Engineer: The target is the ArsR-type helix-turn-helix domain of Methanocaldococcus jannaschii MJ0774: LTKIDEKVVKEAMHSLGISVGHQILNHLTPAQSEIVRAMAELGGSATVTQLAEYLKKSPSTIGTHLSDIYEMGYIYKEREGNNVYYKLSKELRDVLIGEDDELEM

The starting antibody Fv is: VH: QVQLVQSGAEVKKPGASVKVSCKGSGYTFTDYSMHWVRQAPGQRLEWIGEIFPPAGIAKYNQKFKGRVTLTVDISASTAYMELSSLRSEDTAVYYCARAVISDGGGRALDIWGQGTLVTVSS VL: DVVMTQSPLSLPVTPGEPASISCRSSQSLLDIDGVIYLNWYLQKPGQSPQLLIYGASNRASGVPDRFSGSGSGTDFTLKISRVEAEDVGVYYCMQMFHDPYTFGQGTKVEIK

Computed backbone of the complex, before any changes:
């Protein structure tokens, strides 16, 4: 092996992030996993209303699951105007969305 | 005021395609599914399909799968329904309608467009 | 497909009198959480449908108190306590639980 270049190191660090993301997914219930995957399909960020509509579930059921996932530390939330957006953690984004775009954020 | 405004009436020949637009205003377009429903003369209402704007994911009544395409342009707050390989039996008024979901009331189509008459004749 | 059956299909009424429309579903519209996916629409002459009742019994915004819905499972009823001239049109029930979503045949309400 001649030399390790920056590309090889960068790919190894990304692979470790993917492993953590998979561990998070393995700890979610089926209902929680469904919501996190739906968030990914919606671009990594969604409101309760958007998730309820997308998943065809009641808003209060969605809100309860989001609160539980938030308390586990796997998603975070931000207020944008009058809406609260739930957002995937970096580790979940890495696994579910993929990633050269997130490294620049 | 929530409003859905559709494109105008169309006259088509058998075998052609038609694309109907539906522009939403007065609400957050990306929060609600858009549904399409048609009504042939003297017939009951018939559900065609739905699309959820953020995902661009459509679901179709299997009766129309392969001939109907639902799309959205989020920047224009506009949904589209395209129906191909038109037949005379496709002559109908086509409606877009917004869906809502509530805890105790389930799903409903709460706001409807004005309808678009599509006539298919040789 | 879930078949929605309305009766009567034609309902001539005298203004001021009550009217009742039945809708029967070939499968239950009740989910595990107790939510009923049955809606009622009115299509007035020359207009698009408008939502009257959702969840079998909830009046949509702006719908007068004379409209009421009831029922569960497979049997549903729309009642108009005192029919007014503006209530003429075709009434449809719709289920939004089973894919594909389906409508009843319609009940034409008209003044005698």
């Amino acid at each position: 092996l001649t030399k390790i270049d920056e590309k090889v190191v960068k790919e190894a660090m990304h692979s470790l992030g993917i492993s953590v993301g998979h561990q998070i997914l393995n700890h979610l219930t089926p209902a929680q996993s469904e919501i996190v995957r739906a968030m990914a399909e919606l671009g990594g960020s969604a409101t309760v209303t958007q998730l309820a509509e997308y998943l065809k579930k009641s808003p209060s059921t969605i809100g309860t699951h989001l609160s539980d996932i938030y308390e586990m530390g796997y998603i975070y939330k931000e207020r944008e105007g009058n809406n609260v957006y739930y957002k995937l953690s970096k580790e979940l984004r890495d696994v579910l969305i993929g990633e050269d775009d997130e490294l620049e954020m | 005021q929530v409003q859905l405004v559709q494109s105008g009436a169309e006259v088509k020949k058998p075998g052609a395609s038609v694309k109907v637009s539906c522009k939403g205003s007065g609400y957050t377009f990306t929060d609600y599914s858009m549904h399409w429903v048609r009504q042939a003369p003297g017939q009951r209402l018939e559900w065609i399909g739905e699309i959820f704007p953020p995902a661009g994911i459509a679901k179709y009544n299997q009766k129309f799968k392969g001939r109907v395409t639902l799309t959205v342009d989020i920047s224009a707050s506009t949904a589209y329904m395209e129906l191909s390989s038109l037949r005379s039996e496709d002559t109908a008024v086509y409606y877009c309608a917004r869906a809502v979901i509530s805890d105790g009331g389930g799903r409903a189509l709460d706001i409807w467009g004005q309808g678009t008459l599509v006539t298919v004749s040789s | 497909d879930v078949v929605m059956t309305q009766s009567p299909l034609s309902l001539p009424v005298t203004p001021g009198e009550p009217a009742s429309i039945s809708c029967r579903s070939s499968q239950s519209l009740l989910d595990i959480d107790g939510v009923i996916y049955l809606n009622w629409y009115l299509q007035k002459p020359g207009q698009s449908p408008q939502l009257l009742i959702y969840g079998a019994s909830n009046r949509a915004s702006g719908v007068p108190d004379r409209f009421s819905g009831s029922g569960s499972g497979t049997d549903f009823t729309l009642k108009i306590s005192r029919v007014e001239a503006e209530d003429v049109g075709v009434y449809y029930c719709m289920q939004m639980f089973h894919d594909p979503y389906t409508f009843g045949q319609g009940t034409k309400v008209e003044i005698k």

Where do they meet?

Analyst: H: and L: mark the antibody's heavy and light chains, each numbered sequentially, and target residues have no prefix. H:F52 rests against L42, Q50, E53 and Y54 on the target's helices. H:S33 hydrogen-bonds to E53, H:E50 forms a salt bridge with loop residue K56, and H:D103 hydrogen-bonds to S58 and S60. Every structure and change in binding here is computed, not measured.

Engineer: What does H:I57→K + H:S102→V + H:R107→E do?

Analyst: It is predicted to weaken binding greatly. Originally H:I57 lies against Y54, H:S102 grazes P59 and H:R107 leans on K56. The new design has no reliable placement, so contacts cannot assign blame. The start remains the current lead.

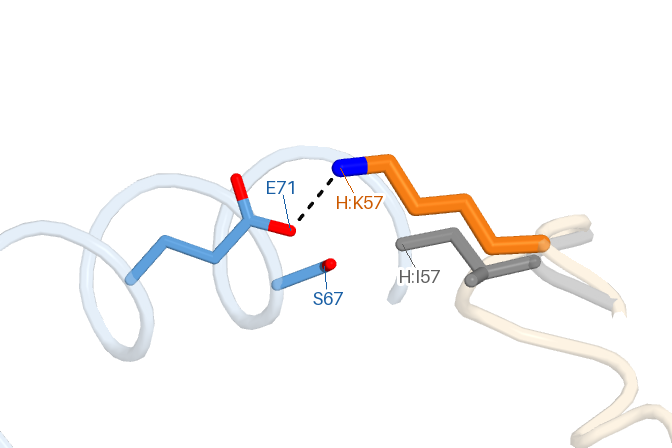
H:I57→K with target S67 and E71, the old binder overlaid on the new pose, shows the old side chain in gray, the new in orange and target residues in blue. These views use one predicted model apiece and draw its polar contacts as dashes; the text follows the consensus of the predictions, so the two can differ.

Engineer: And H:P54→M + H:A99→Y + H:D103→Q?

Analyst: That is expected to hurt. Methionine reaches Q50 and tyrosine meets E53 and K56, but glutamine trades hydrogen bonds to S58 and S60 for contact with P59, and H:S33 releases E53. The added packing may not repay those lost bonds.

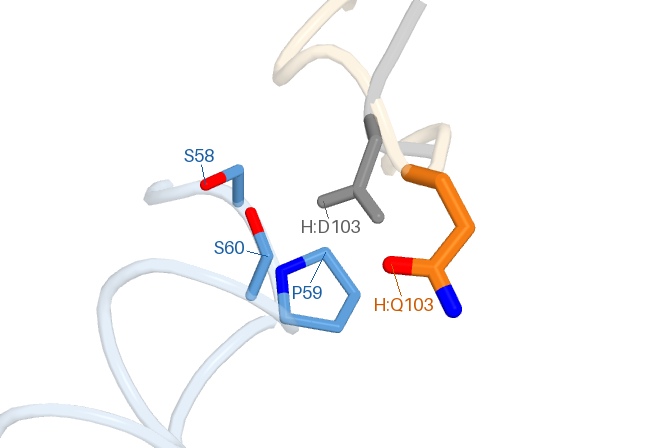
H:D103→Q is shown with target S58, P59 and S60.

Engineer: What about H:Y32→H + H:V100→N + H:I101→S + H:R107→I?

Analyst: Predicted binding is stronger, and this becomes the current lead. Where H:I101 pressed against E53 and K56, serine touches A52 and bonds to E53 through its backbone. H:I107 keeps the K56 contact, while H:H32 and H:N100 remain marginal. L:D31 and L:D33 gain salt bridges to K57, and L:Y37 bonds to K56's backbone. Removing arginine's positive charge beside these lysines may help, but no swap is isolated.

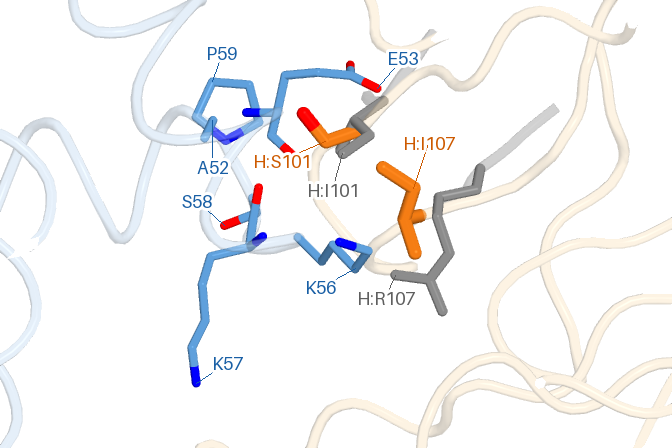
H:I101→S and H:R107→I appear with target A52, E53, K56 and K57.

Engineer: How does H:S102→V fare alone?

Analyst: It is predicted to improve binding and joins the current lead. Both side chains only skim S58 and P59, so the contacts leave the gain unexplained.

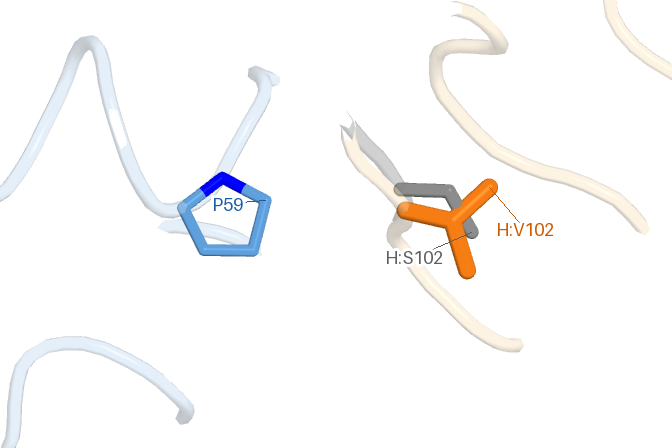
H:S102→V is shown beside target P59.

Engineer: And H:P54→L + H:A55→V + H:I57→K?

Analyst: This design outperforms in silico and becomes the current lead. Leucine and valine turn glancing contacts into packing against Q50 and L42, respectively. Isoleucine rested on E41 and Y54; lysine still lies along Y54, while its charged tip hydrogen-bonds to it and pairs with E41. H:H32 also bonds to E53. Fuller packing and matched charge plausibly contribute, though their shares are unknown.

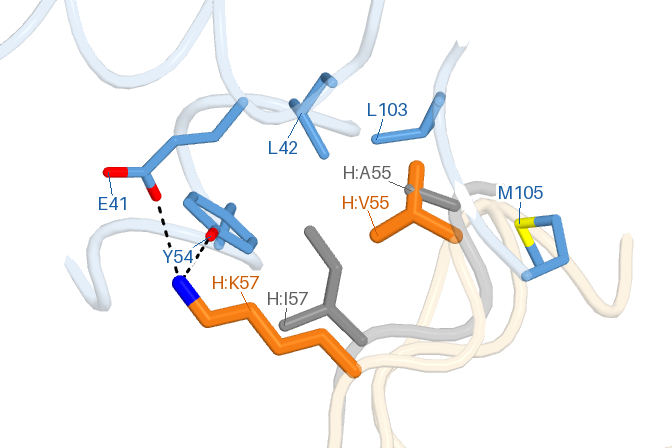
H:I57→K and H:A55→V appear with target E41, L42 and Y54.

Engineer: What happens with H:H32→N?

Analyst: Predicted binding is weaker. Asparagine keeps the hydrogen bond to E53 but loses the ring's packing, and the backbones of H:S33 and H:N100 let go of E53. Histidine's shape may support that network.

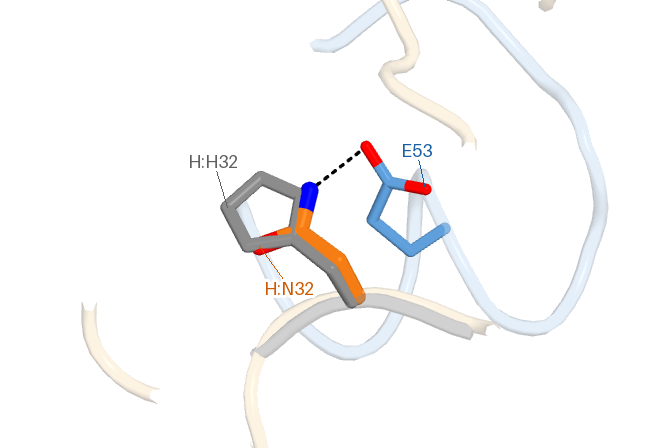
H:H32→N is shown beside target E53.

Engineer: And H:D31→Y + H:K57→I + H:K59→D?

Analyst: It is expected to hurt badly. The swaps remove the aspartate that bonds to Q50 and the lysine that pairs with E41. Replacing H:K59 could ease repulsion from K56, but the modelled complex is too uncertain to show any new contacts.

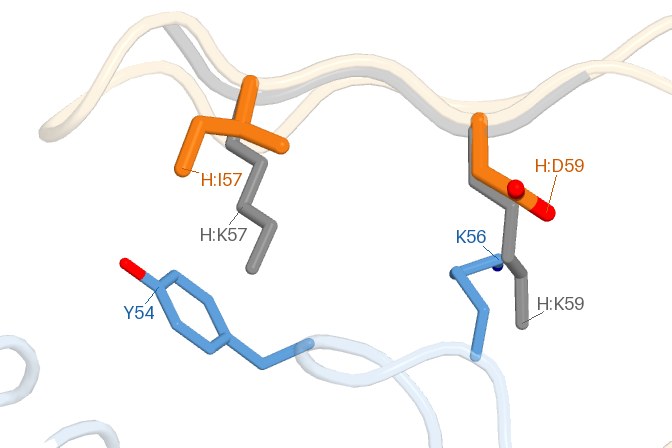
H:K57→I and H:K59→D appear with target Y54 and K56, the old binder overlaid on the new pose.

Engineer: What does L:D31→W do?

Analyst: It is predicted to impair binding severely. Aspartate's salt bridge to K57 gives way to a faint touch from tryptophan, and L:D33 loses its bridge too. A bulky, neutral ring seems a poor partner for this lysine.

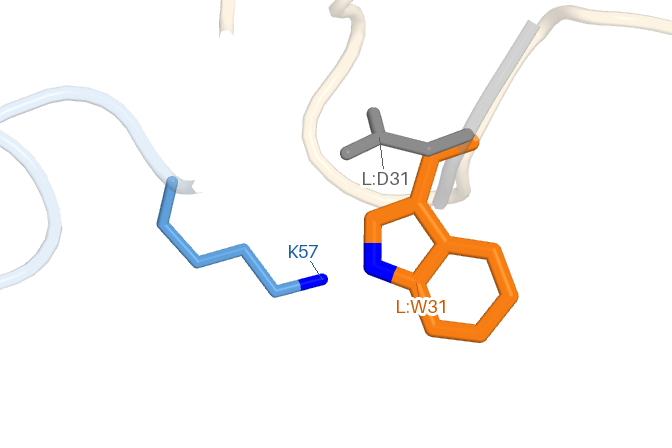
L:D31→W is shown beside target K57.

Engineer: How about H:L54→P + H:V55→I + H:S101→I + H:I107→L?

Analyst: Predicted binding is far weaker. H:I55 adds Y54, H:I101 spreads along K56 to S58, and H:L107 retains K56. However, proline abandons Q50, serine's bond to A52's backbone disappears, and H:D31 and H:H32 lose their bonds to Q50 and E53. Broader nonpolar contact apparently cannot compensate.

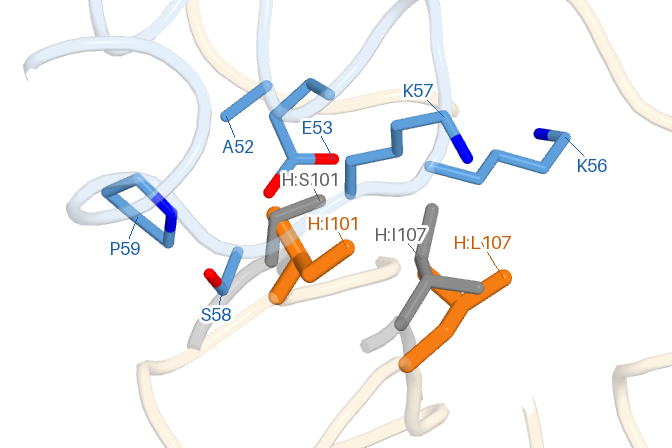
H:S101→I and H:I107→L appear with target A52, E53 and K56 to P59.

Engineer: And H:S101→I by itself?

Analyst: It underperforms in silico. Isoleucine adds contact with K56 and K57 but has no hydroxyl to offer A52's backbone, and H:H32 and H:S33 lose bonds to E53. This suggests that a small polar side chain fits better.

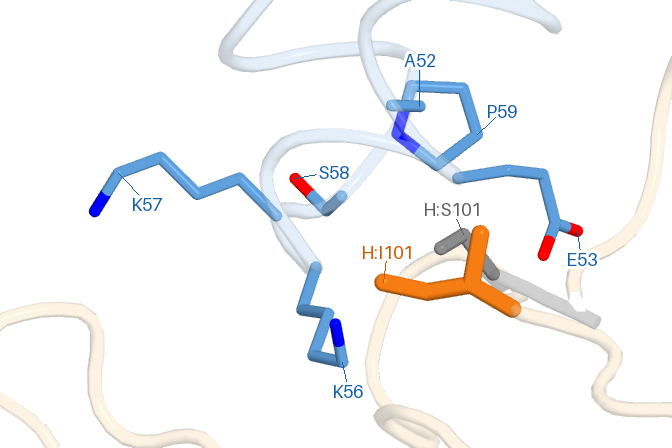
H:S101→I is shown with target A52, E53, K56 and K57.

Engineer: What about H:V55→I + H:N100→R + L:D33→S?

Analyst: Predicted binding is about the same, so the current lead stays. Isoleucine adds Y54 to the L42 contact, arginine loses the backbone bond to E53, and the light chain's bridges to K57 vanish. New bonds from H:S101 to the backbones of E53 and K57 may compensate. Lost bridges alone may therefore not explain the tryptophan result.

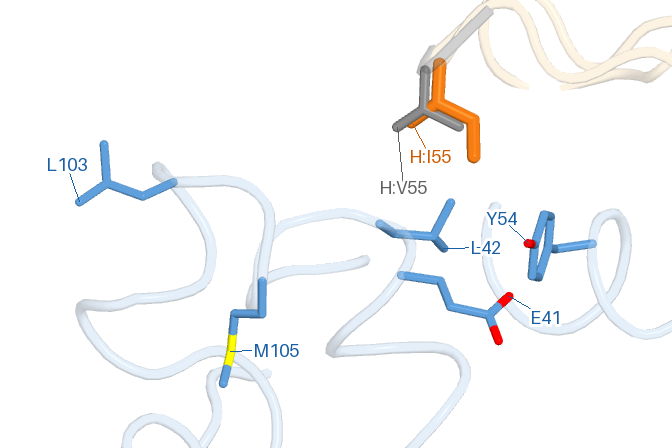
H:V55→I appears with target E41, L42 and Y54.

Engineer: And H:H32→Y + H:S101→G + H:V102→D + H:D103→Y?

Analyst: That is predicted to weaken binding sharply. H:V102 was peripheral, but the other replaced side chains hydrogen-bonded to E53, A52 and S60. Their removal is a plausible cause, though no trustworthy pose emerges to confirm it.

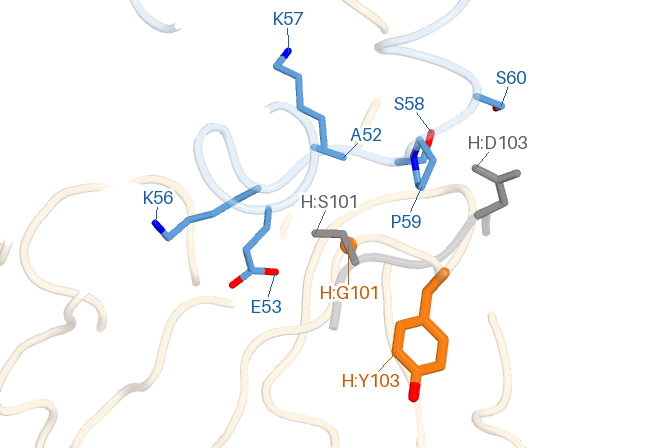
H:S101→G and H:D103→Y are shown with target A52, E53 and K56 to S60.

Engineer: How does H:L54→R + H:K57→T + H:D103→T fare?

Analyst: It underperforms by a wide margin in silico, and the antibody docks differently. Contacts from these positions to Q50, E41 and S60 disappear. Instead, arginine brushes Y54, H:T57 bonds to K56 and H:T103 grazes N83. Losing anchors across the site may permit the shift.

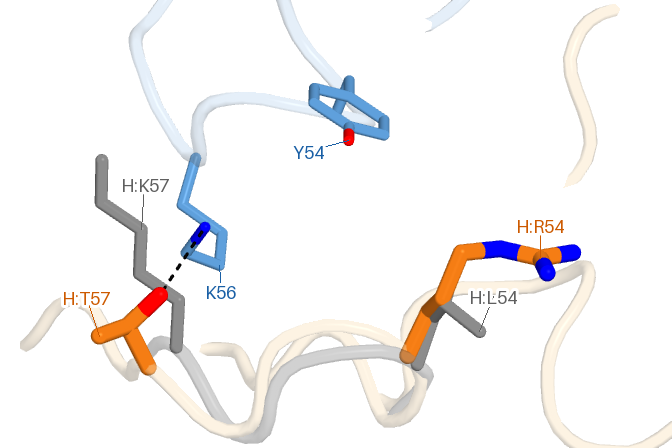
H:K57→T and H:L54→R appear with target Y54 and K56, the old binder overlaid on the new pose.

Engineer: And H:V55→M?

Analyst: The swap is expected to hurt. Methionine still meets L42, but H:K57 loses its E41 bridge and Y54 packing, and H:F52 leaves Q50. The longer side chain may crowd its neighbours.

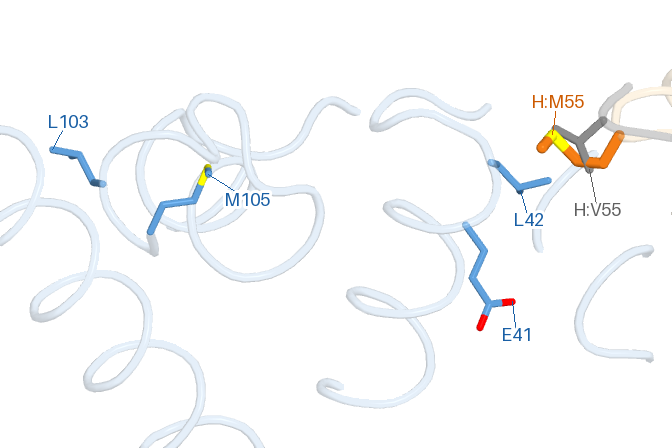
H:V55→M is shown with target E41 and L42.

Engineer: What happens with H:E50→P?

Analyst: Predicted binding is much weaker. The salt bridge to K56 goes, proline finds no lasting contact, and the pose changes. Either the missing charge or proline's constraint on the backbone could be responsible.

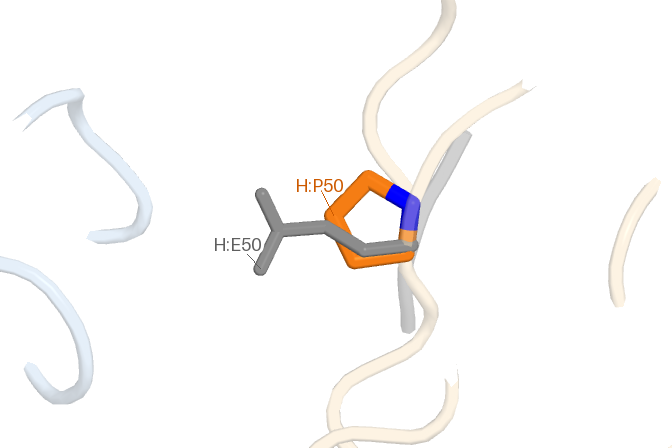
H:E50→P is shown with the old binder overlaid on the new pose and no target residue close enough to draw.

Engineer: And L:Y37→E?

Analyst: It is predicted to impair binding. Tyrosine hydrogen-bonds to K56's backbone, whereas glutamate scarcely reaches that residue. Reach seems to matter more here than opposite charge.

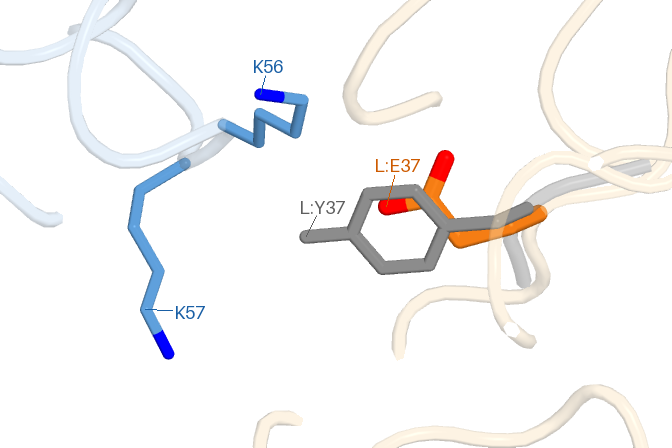
L:Y37→E appears with target K56 and K57.

Engineer: Which design comes out best overall?

Analyst: The one carrying H:Y32→H + H:P54→L + H:A55→V + H:I57→K + H:V100→N + H:I101→S + H:S102→V + H:R107→I. Its predicted binding is far stronger than the start's, and its interface is modelled with confidence.

Its sequence is: VH: QVQLVQSGAEVKKPGASVKVSCKGSGYTFTDHSMHWVRQAPGQRLEWIGEIFPLVGKAKYNQKFKGRVTLTVDISASTAYMELSSLRSEDTAVYYCARANSVDGGGIALDIWGQGTLVTVSS VL: DVVMTQSPLSLPVTPGEPASISCRSSQSLLDIDGVIYLNWYLQKPGQSPQLLIYGASNRASGVPDRFSGSGSGTDFTLKISRVEAEDVGVYYCMQMFHDPYTFGQGTKVEIK

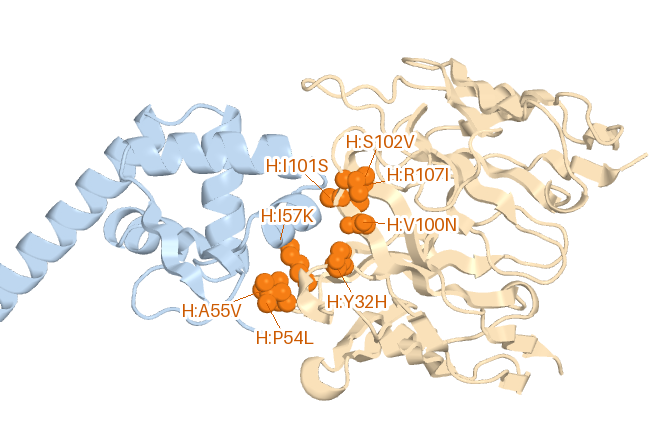
The whole final complex shows the target in pale blue, the binder in pale orange and side chains that differ from the start as orange spheres.

Engineer: What does this target want from a binder?

Analyst: On the helices, the predictions favor aromatic H:F52 and aliphatic H:L54 and H:V55 around L42 and Q50, with positive H:K57 meeting E41 and Y54. Around E53 they favor H:H32's ring, small polar H:S101, and backbone bonds from H:S33 and H:N100. H:D31 and H:D103 supply hydrogen bonds to Q50 and S60, and valine is preferred to serine at H:102 for reasons the contacts don't reveal.

At the target's loop, they favor acidic H:E50, nonpolar H:I107 and the hydroxyl of L:Y37 around K56. L:D31 and L:D33 pair with K57, although those bridges appear replaceable.

They disfavor tryptophan at L:31, proline at H:50, methionine at H:55 and isoleucine at H:101, and, more generally, trading well-placed hydrogen bonds for bulk.